# Mutating a minibinder against FliW

The target was FliW, a bacterial flagellar assembly factor. Its site consisted mostly of loops, with hydrophobic side chains lying among charged ones.

Target sequence: MMTSNAIETTRFGSVEFDVQDVVSFRGGLLGFPDAERFIVLQHKEGSPFCWLQSVQLGDLAFLVIDPAHYVPTYAPEMPSEVASELELSEDSARLVYTIVTIPKGDPEGMTLNLAGPLLVNLDNRMAKQVVVEDHRYPIRYKVFEESKQGQPAA

Starting sequence of the 69-residue minibinder: GVSFEEFLEQGRRAIDDPRNREIFLIFYLDQAASGDYSPEQRRRLRDVAREIVDRDPKLAEMYADEFDQ

Predicted structure:
Amino acid sequence: MMTSNAIETTRFGSVEFDVQDVVSFRGGLLGFPDAERFIVLQHKEGSPFCWLQSVQLGDLAFLVIDPAHYVPTYAPEMPSEVASELELSEDSARLVYTIVTIPKGDPEGMTLNLAGPLLVNLDNRMAKQVVVEDHRYPIRYKVFEESKQGQPAA
Amino acid sequence: GVSFEEFLEQGRRAIDDPRNREIFLIFYLDQAASGDYSPEQRRRLRDVAREIVDRDPKLAEMYADEFDQ
């Protein structure tokens, strides 16, 4: 019998995973530099939403989505150094995710971090949170416009 | 902040924008399961989640197991 790795998680209970599925983030995530090893859990079959679950800290998980789902024109310049760091080639399978943040009790306030996308090389499972300096792509991109301001037309 | 009644109302408004239904559905189900709410509040959160899936046949199929009880 082969024993899989497992972690107790706050959100999903006991999660078994294959070490070959672990995604390694060079330098961790913004605010979490020591959290480098994650697995990607699909939320539901066919859903664009995934959970990036730490395999080091069971209470640490981020909701992520391909930003094209809300921003179809999302096309930040990725520094060539990042491509070298992740060993990306023209033929590499890759994913881009952004972290979704939802304020407690206020889902209309949800944001995407368009300034800090997660770039994943699927061939080797190396990843990095990339800093994008582009005024079109803020850290707190509000998926809903000014719906909570009350008077956009005045 | 946002009151509990306004929190519920946000979910009902999201029904009208298909782009946002799933993320709101995820959030209400999550908060009903793991949020710091009374049993009655949890039931009301699940009720909003139900309203969202009732509007969207794809989501109703995807999330059927959340509502089989």

Binder helix 1 lay against the target's Gly105–Glu108 loop, helix 2 covered target Phe49, Ile102 and Met110, and helix 4 met target His43–Ser47. All structures and binding effects here were computed, so experiments might show something different. Each variant was built from and compared with the reference, meaning the best design so far.

## 1. p.Phe27Gly

Predicted affinity fell with p.Phe27Gly. In helix 2, binder Phe27 had rested against target Ile102 and Pro107. Glycine left the binder without a reliable placement, probably because it removed that packing and loosened the helix.

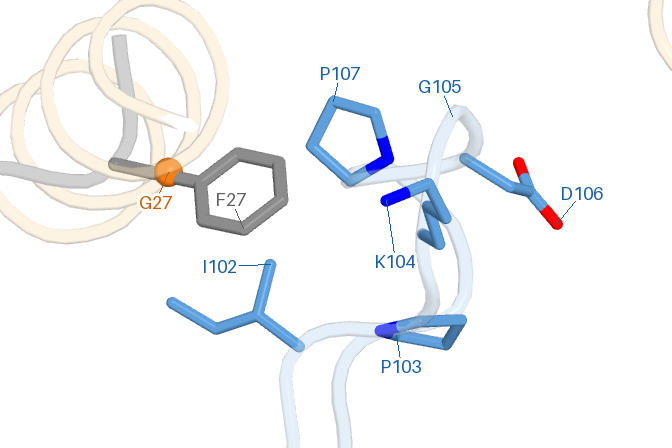
The p.Phe27Gly site near target Ile102 and Pro107, with the old side chain gray, the new residue orange and target residues blue. Here and below, any dashes link polar atoms that lie close in one sampled model; the text goes by what most predictions agree on, which may be fewer bonds.

## 2. p.Arg13Glu + p.Ile23Glu

The pair p.Arg13Glu + p.Ile23Glu was predicted to be harmful. Binder Arg13 had formed a salt bridge with target Glu108, while binder Ile23 nestled among target Phe49, Ile102 and Met110. The new complex was uncertain, but charge repulsion or a buried carboxylate could explain the loss.

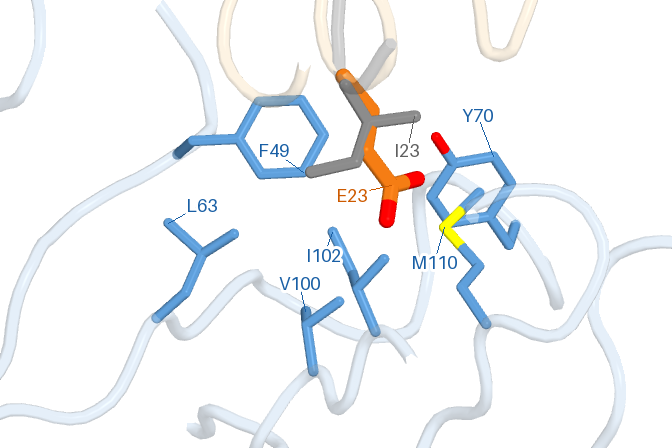
Mutation p.Ile23Glu, overlaid on the reference pose, beside target Phe49, Ile102 and Met110.

## 3. p.Gln10Arg

With p.Gln10Arg, computed binding went down. Binder Gln10, in helix 1, had hydrogen-bonded to target Asp106 and the backbone of Glu108. No trustworthy arrangement emerged for arginine, suggesting that glutamine's fit mattered more than a positive charge near this acidic loop.

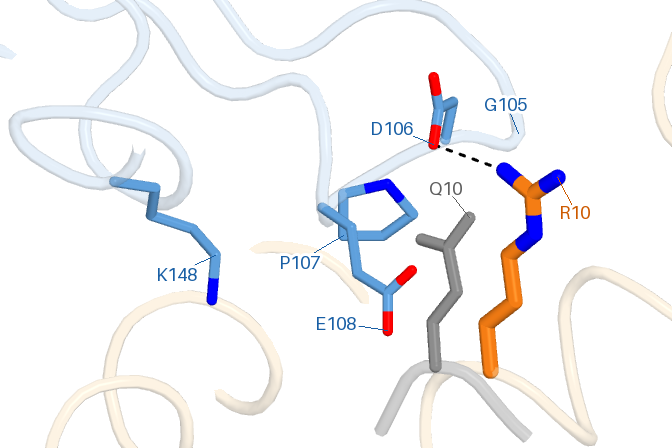
Mutation p.Gln10Arg beside target Asp106, Pro107 and Glu108.

## 4. p.Asp30Glu

Predicted affinity rose with p.Asp30Glu, and this variant became the reference. The helix 2 residue kept its salt bridge to target Arg11 and now also touched target Trp51, plausibly through glutamate's longer reach. Nearby, binder Gln31 gained a hydrogen bond to the target's Gly105 backbone, and binder Asp36 gained packing and a salt bridge with target Lys104.

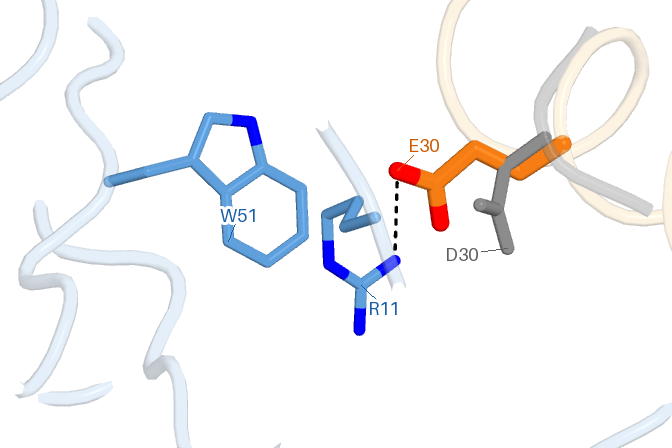
Mutation p.Asp30Glu with target Arg11 and Trp51.

## 5. p.Glu22Lys + p.Glu30Gln

The variant p.Glu22Lys + p.Glu30Gln was predicted to bind far more weakly. Binder Glu22 had hydrogen-bonded to target Ser47 and touched Phe49, while binder Glu30 paired with target Arg11. Reversing one charge and removing the other may have disrupted both sites, though the resulting geometry was unclear.

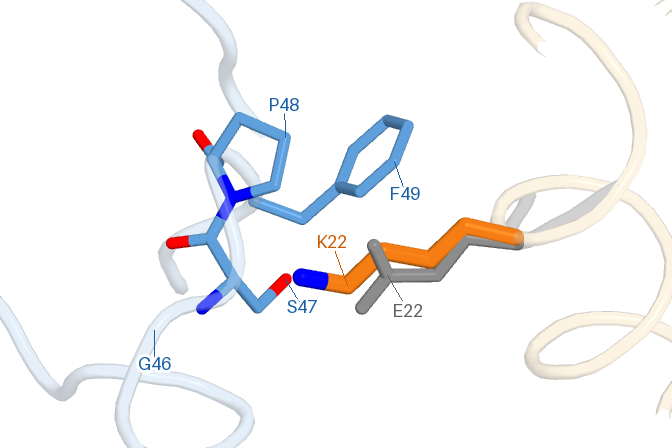
Mutation p.Glu22Lys, overlaid on the reference pose, near target Ser47 and Phe49.

## 6. p.Gln31Gly

Predicted affinity decreased with p.Gln31Gly. The hydrogen bond to the target's Gly105 backbone disappeared, binder Gln10 and Phe27 lost contact with target Pro107, and Phe27 also left target Lys104. Glycine's flexibility may have unsettled helix 2 against this loop.

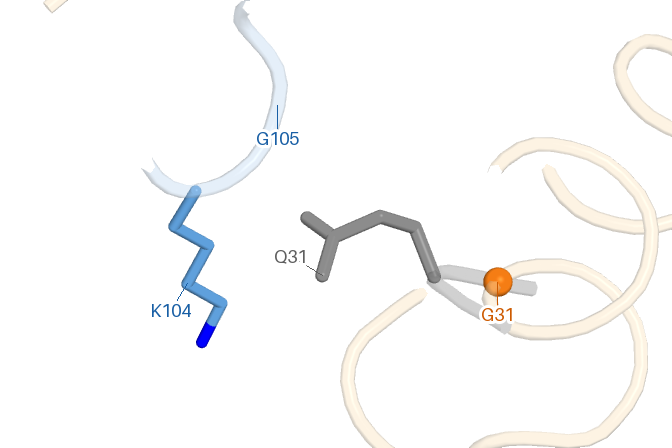
Mutation p.Gln31Gly beside target Lys104 and Gly105.

## 7. p.Gln10His + p.Ile26Leu + p.Gln31His

Combining p.Gln10His + p.Ile26Leu + p.Gln31His sent computed binding sharply down. Both binder glutamines had hydrogen-bonded to the target's Gly105–Glu108 loop, and binder Ile26 had leaned on target His43 and Phe49. Histidine rings may not reproduce those bonds, but the binder could not be placed reliably and no mutation was isolated.

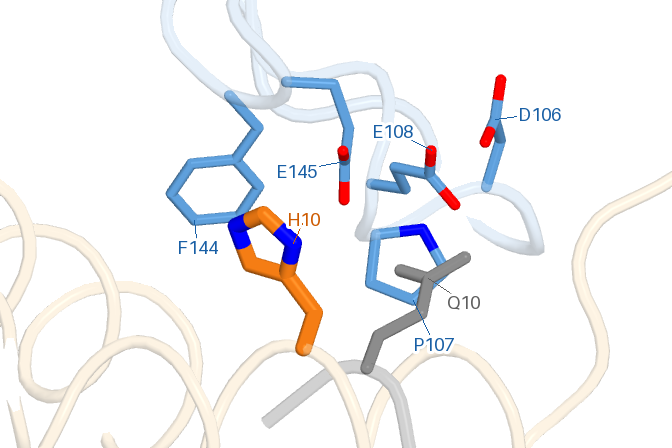
Mutation p.Gln10His near target Asp106, Pro107 and Glu108.

## 8. p.Glu6Ala

The mutation p.Glu6Ala was predicted to be harmful. Binder Glu6, in helix 1, had sat near the like-charged target Glu108, whereas alanine made no lasting contact. Relieving that repulsion should have helped, so the local contacts did not explain the result. Farther away, binder Gln31 lost its bond to target Gly105.

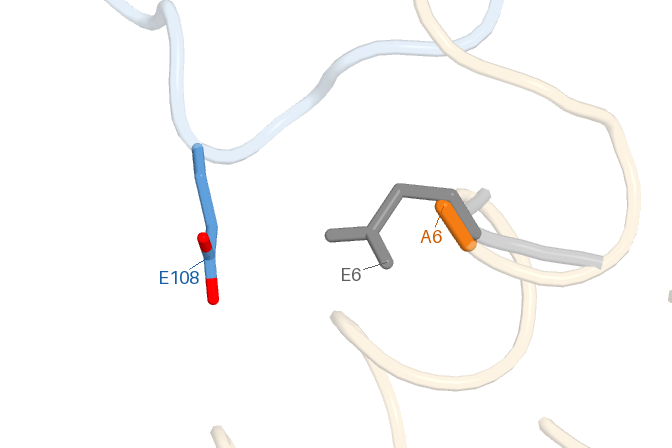
Mutation p.Glu6Ala with target Glu108.

## 9. p.Phe7Ile + p.Ile26Glu + p.Met62Lys

Predicted affinity fell steeply with p.Phe7Ile + p.Ile26Glu + p.Met62Lys. The original residues had covered, respectively, target Gly105 and Pro107, His43 and Phe49, and Gly46 and Ser47. No dependable complex emerged, perhaps because an aromatic ring was lost while charges replaced nonpolar packing.

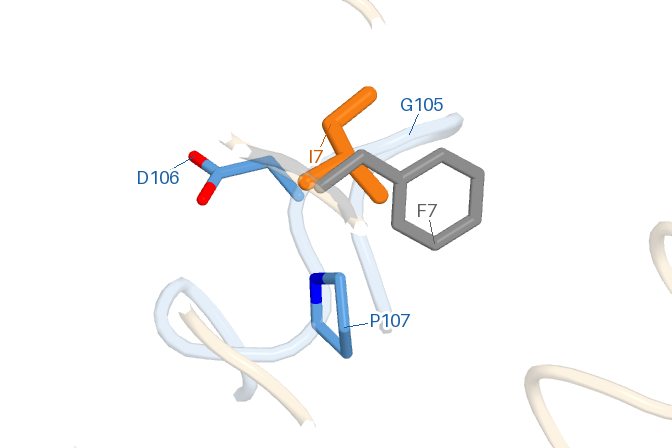
Mutation p.Phe7Ile, overlaid on the reference pose, beside target Gly105–Pro107.

## 10. p.Ile23Phe + p.Gln31Met + p.Tyr37His

With p.Ile23Phe + p.Gln31Met + p.Tyr37His, the design was predicted to bind much more weakly. Its position on FliW became uncertain. Phenylalanine may have crowded target Phe49, Ile102 and Met110, and methionine could not supply glutamine's hydrogen bond. Binder Tyr37, in a loop, had only grazed target Lys104 and Gly105.

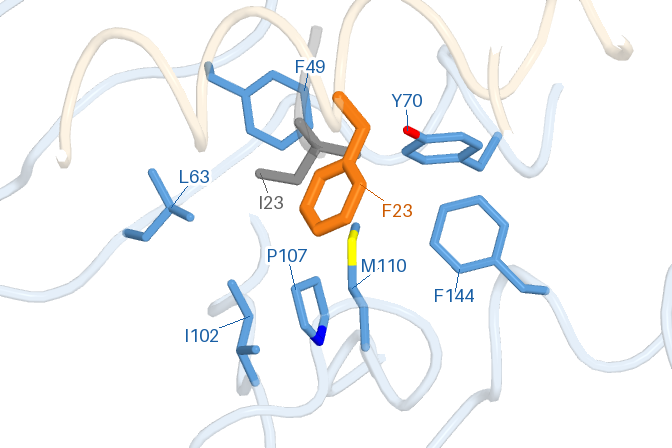
Mutation p.Ile23Phe among target Phe49, Ile102 and Met110.

## 11. p.Phe27Val + p.Asp65Glu

Computed binding went up with p.Phe27Val + p.Asp65Glu, and both were carried forward. Binder Val27 still touched target Ile102 and Pro107, though not Lys104, so a smaller hydrophobic group apparently sufficed. In helix 4, position 65 lost its salt bridge to target Lys44. Binder Tyr28 also left target Pro107, and binder Gln31 lost its backbone hydrogen bond to target Gly105. These losses left the gain unexplained.

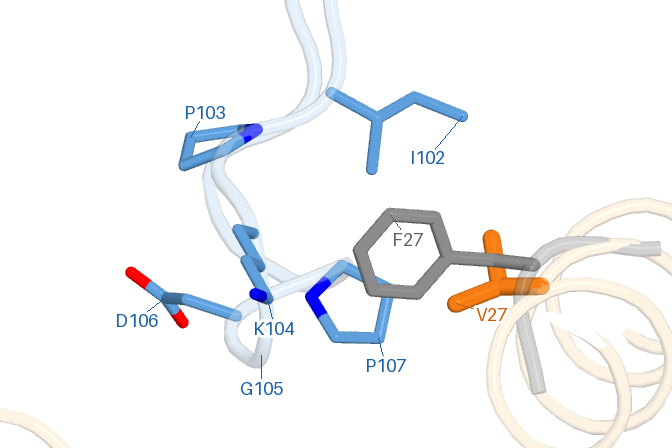
Mutation p.Phe27Val near target Ile102, Lys104 and Pro107.

## 12. p.Val2Ala + p.Phe7Met + p.Ile26Leu

Together, p.Val2Ala + p.Phe7Met + p.Ile26Leu were predicted to be very harmful. Binder Val2 and Phe7 had lain along target Gly105–Pro107, and binder Ile26 against target His43 and Phe49. All stayed nonpolar, yet the binding geometry became doubtful, suggesting that shape mattered at one or more of them.

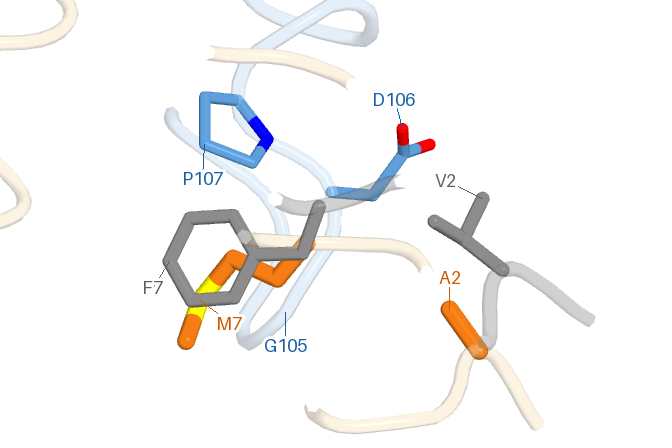
Mutations p.Phe7Met + p.Val2Ala beside target Gly105–Pro107.

## 13. p.Glu6Arg + p.Tyr63Met + p.Glu66Ala

Predicted affinity decreased greatly with p.Glu6Arg + p.Tyr63Met + p.Glu66Ala. In helix 4, binder Tyr63 had contacted target His43 and Lys44, and binder Glu66 had formed a salt bridge with that lysine. Losing the ring and charge may have outweighed any attraction between binder Arg6 and target Glu108, though no reliable structure could show this.

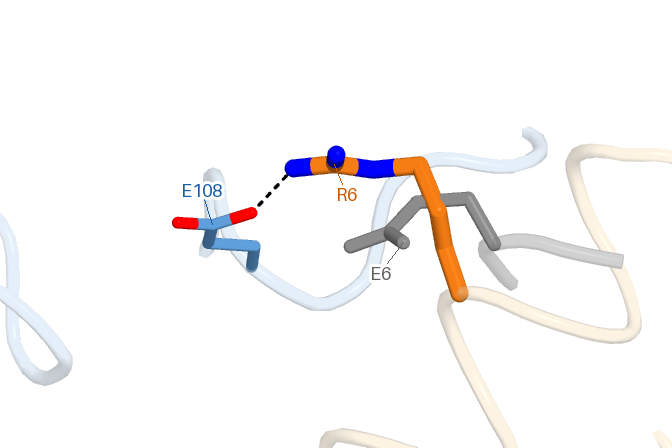
Mutation p.Glu6Arg with target Glu108.

## 14. p.Gln10Asn + p.Arg13Ala + p.Tyr63Ser

After p.Gln10Asn + p.Arg13Ala + p.Tyr63Ser, computed binding went far down. The complex was poorly defined, but every replacement was shorter. This probably cost binder Gln10's hydrogen bonds, Arg13's salt bridge to target Glu108, or the tyrosine's packing against target His43 and Lys44.

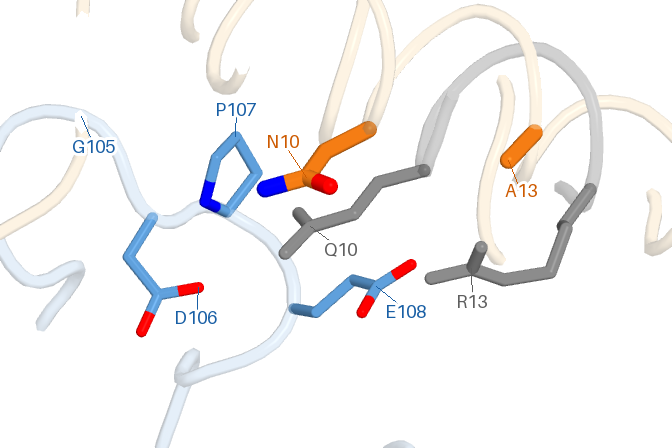
Mutations p.Gln10Asn + p.Arg13Ala along target Gly105–Glu108.

## 15. p.Asp17Ile + p.Arg19Asn + p.Gln31Glu

The variant p.Asp17Ile + p.Arg19Asn + p.Gln31Glu was predicted to bind more tightly and became the reference. Before and after, binder loop position 17 made no stable contact, and position 19 merely brushed target His69 and Tyr70. Binder Gln31 had only skimmed target Lys104, whereas glutamate restored the hydrogen bond to the target's Gly105 backbone. That may have helped, although it was not tested alone and binder Asp36 lost its salt bridge to target Lys104.

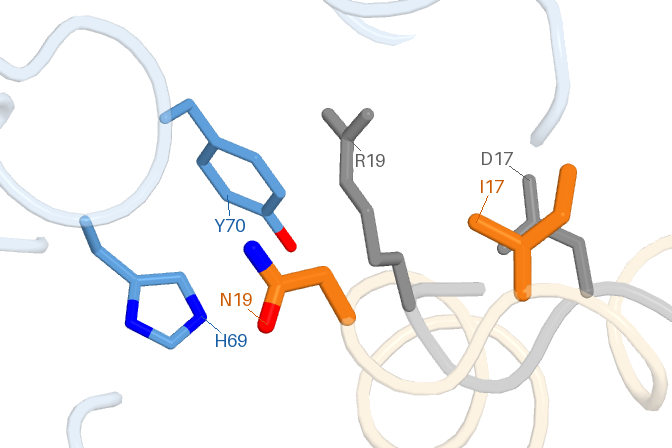
Mutations p.Arg19Asn + p.Asp17Ile with target His69 and Tyr70.

## 16. p.Glu66Pro

With p.Glu66Pro, predicted affinity fell. The salt bridge to target Lys44 vanished, and proline may also have distorted helix 4. Binder Glu31 and Asp36 gained salt bridges to target Lys104, but evidently did not compensate.

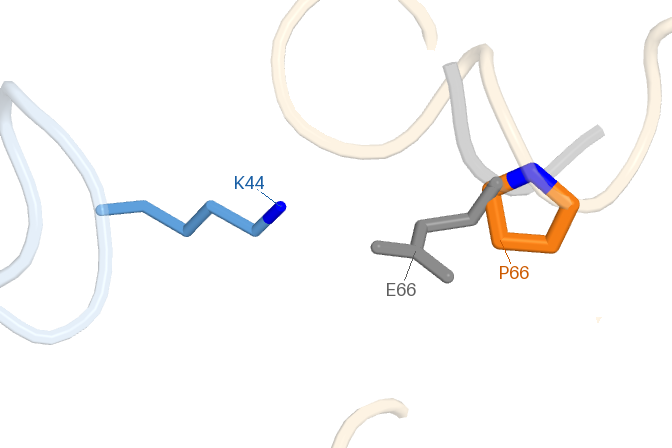
Mutation p.Glu66Pro with target Lys44.

## 17. p.Asn19Arg + p.Glu51Arg + p.Glu66Asp

The combination p.Asn19Arg + p.Glu51Arg + p.Glu66Asp left computed binding about unchanged, so the reference stood. Binder position 19 still only grazed target His69 and Tyr70, and position 51, in helix 3, remained out of steady contact. Binder Asp66 preserved the salt bridge to target Lys44, suggesting that either acid could serve.

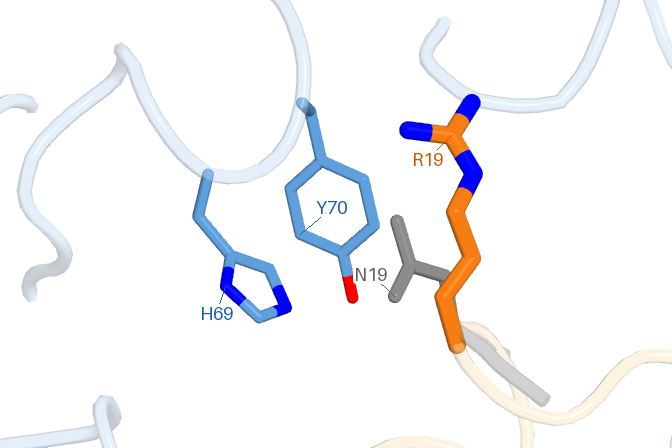
Mutation p.Asn19Arg near target His69 and Tyr70.

## The resulting design and what FliW wants

Variant 15 was the best overall and was predicted to bind far more tightly than the start, with a confidently modelled interface. It carried p.Asp17Ile + p.Arg19Asn + p.Phe27Val + p.Asp30Glu + p.Gln31Glu + p.Asp65Glu.

Final sequence: GVSFEEFLEQGRRAIDIPNNREIFLIVYLEEAASGDYSPEQRRRLRDVAREIVDRDPKLAEMYAEEFDQ

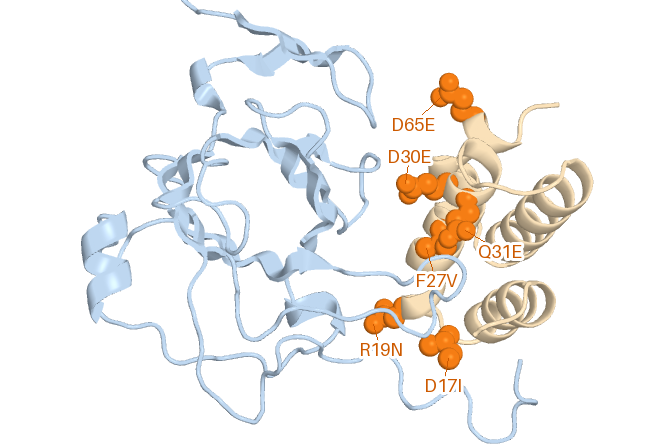
The whole final complex, with FliW pale blue, the binder pale orange and side chains that differ from the start as orange spheres.

The predictions favored a hydrophobic face on binder helix 2, with Ile23, Phe24, Ile26 and Val27 covering target Phe49, Ile102, Pro107, Met110 and Phe144. Along the target's Gly105–Glu108 loop, they favored keeping the binder's aromatic Phe7, hydrogen-bonding Gln10 and basic Arg13, with glutamate or glutamine at position 31. Binder Glu22, Met62 and Tyr63 remained against the target's His43–Ser47 loop.

Acids suited the site's basic edges: glutamate at binder position 30 for target Arg11, the only gain traced to a single mutation, and either acid at binder position 66 for target Lys44. Binder positions 17, 19, 51 and 65 appeared more tolerant.

The predictions argued against glycine at binder position 27 or 31, arginine at 10, alanine at 6 and proline at 66. They also disfavored charge or extra bulk at 23 and replacing Phe7, Ile26 or Tyr63, though that evidence came only from combined mutations.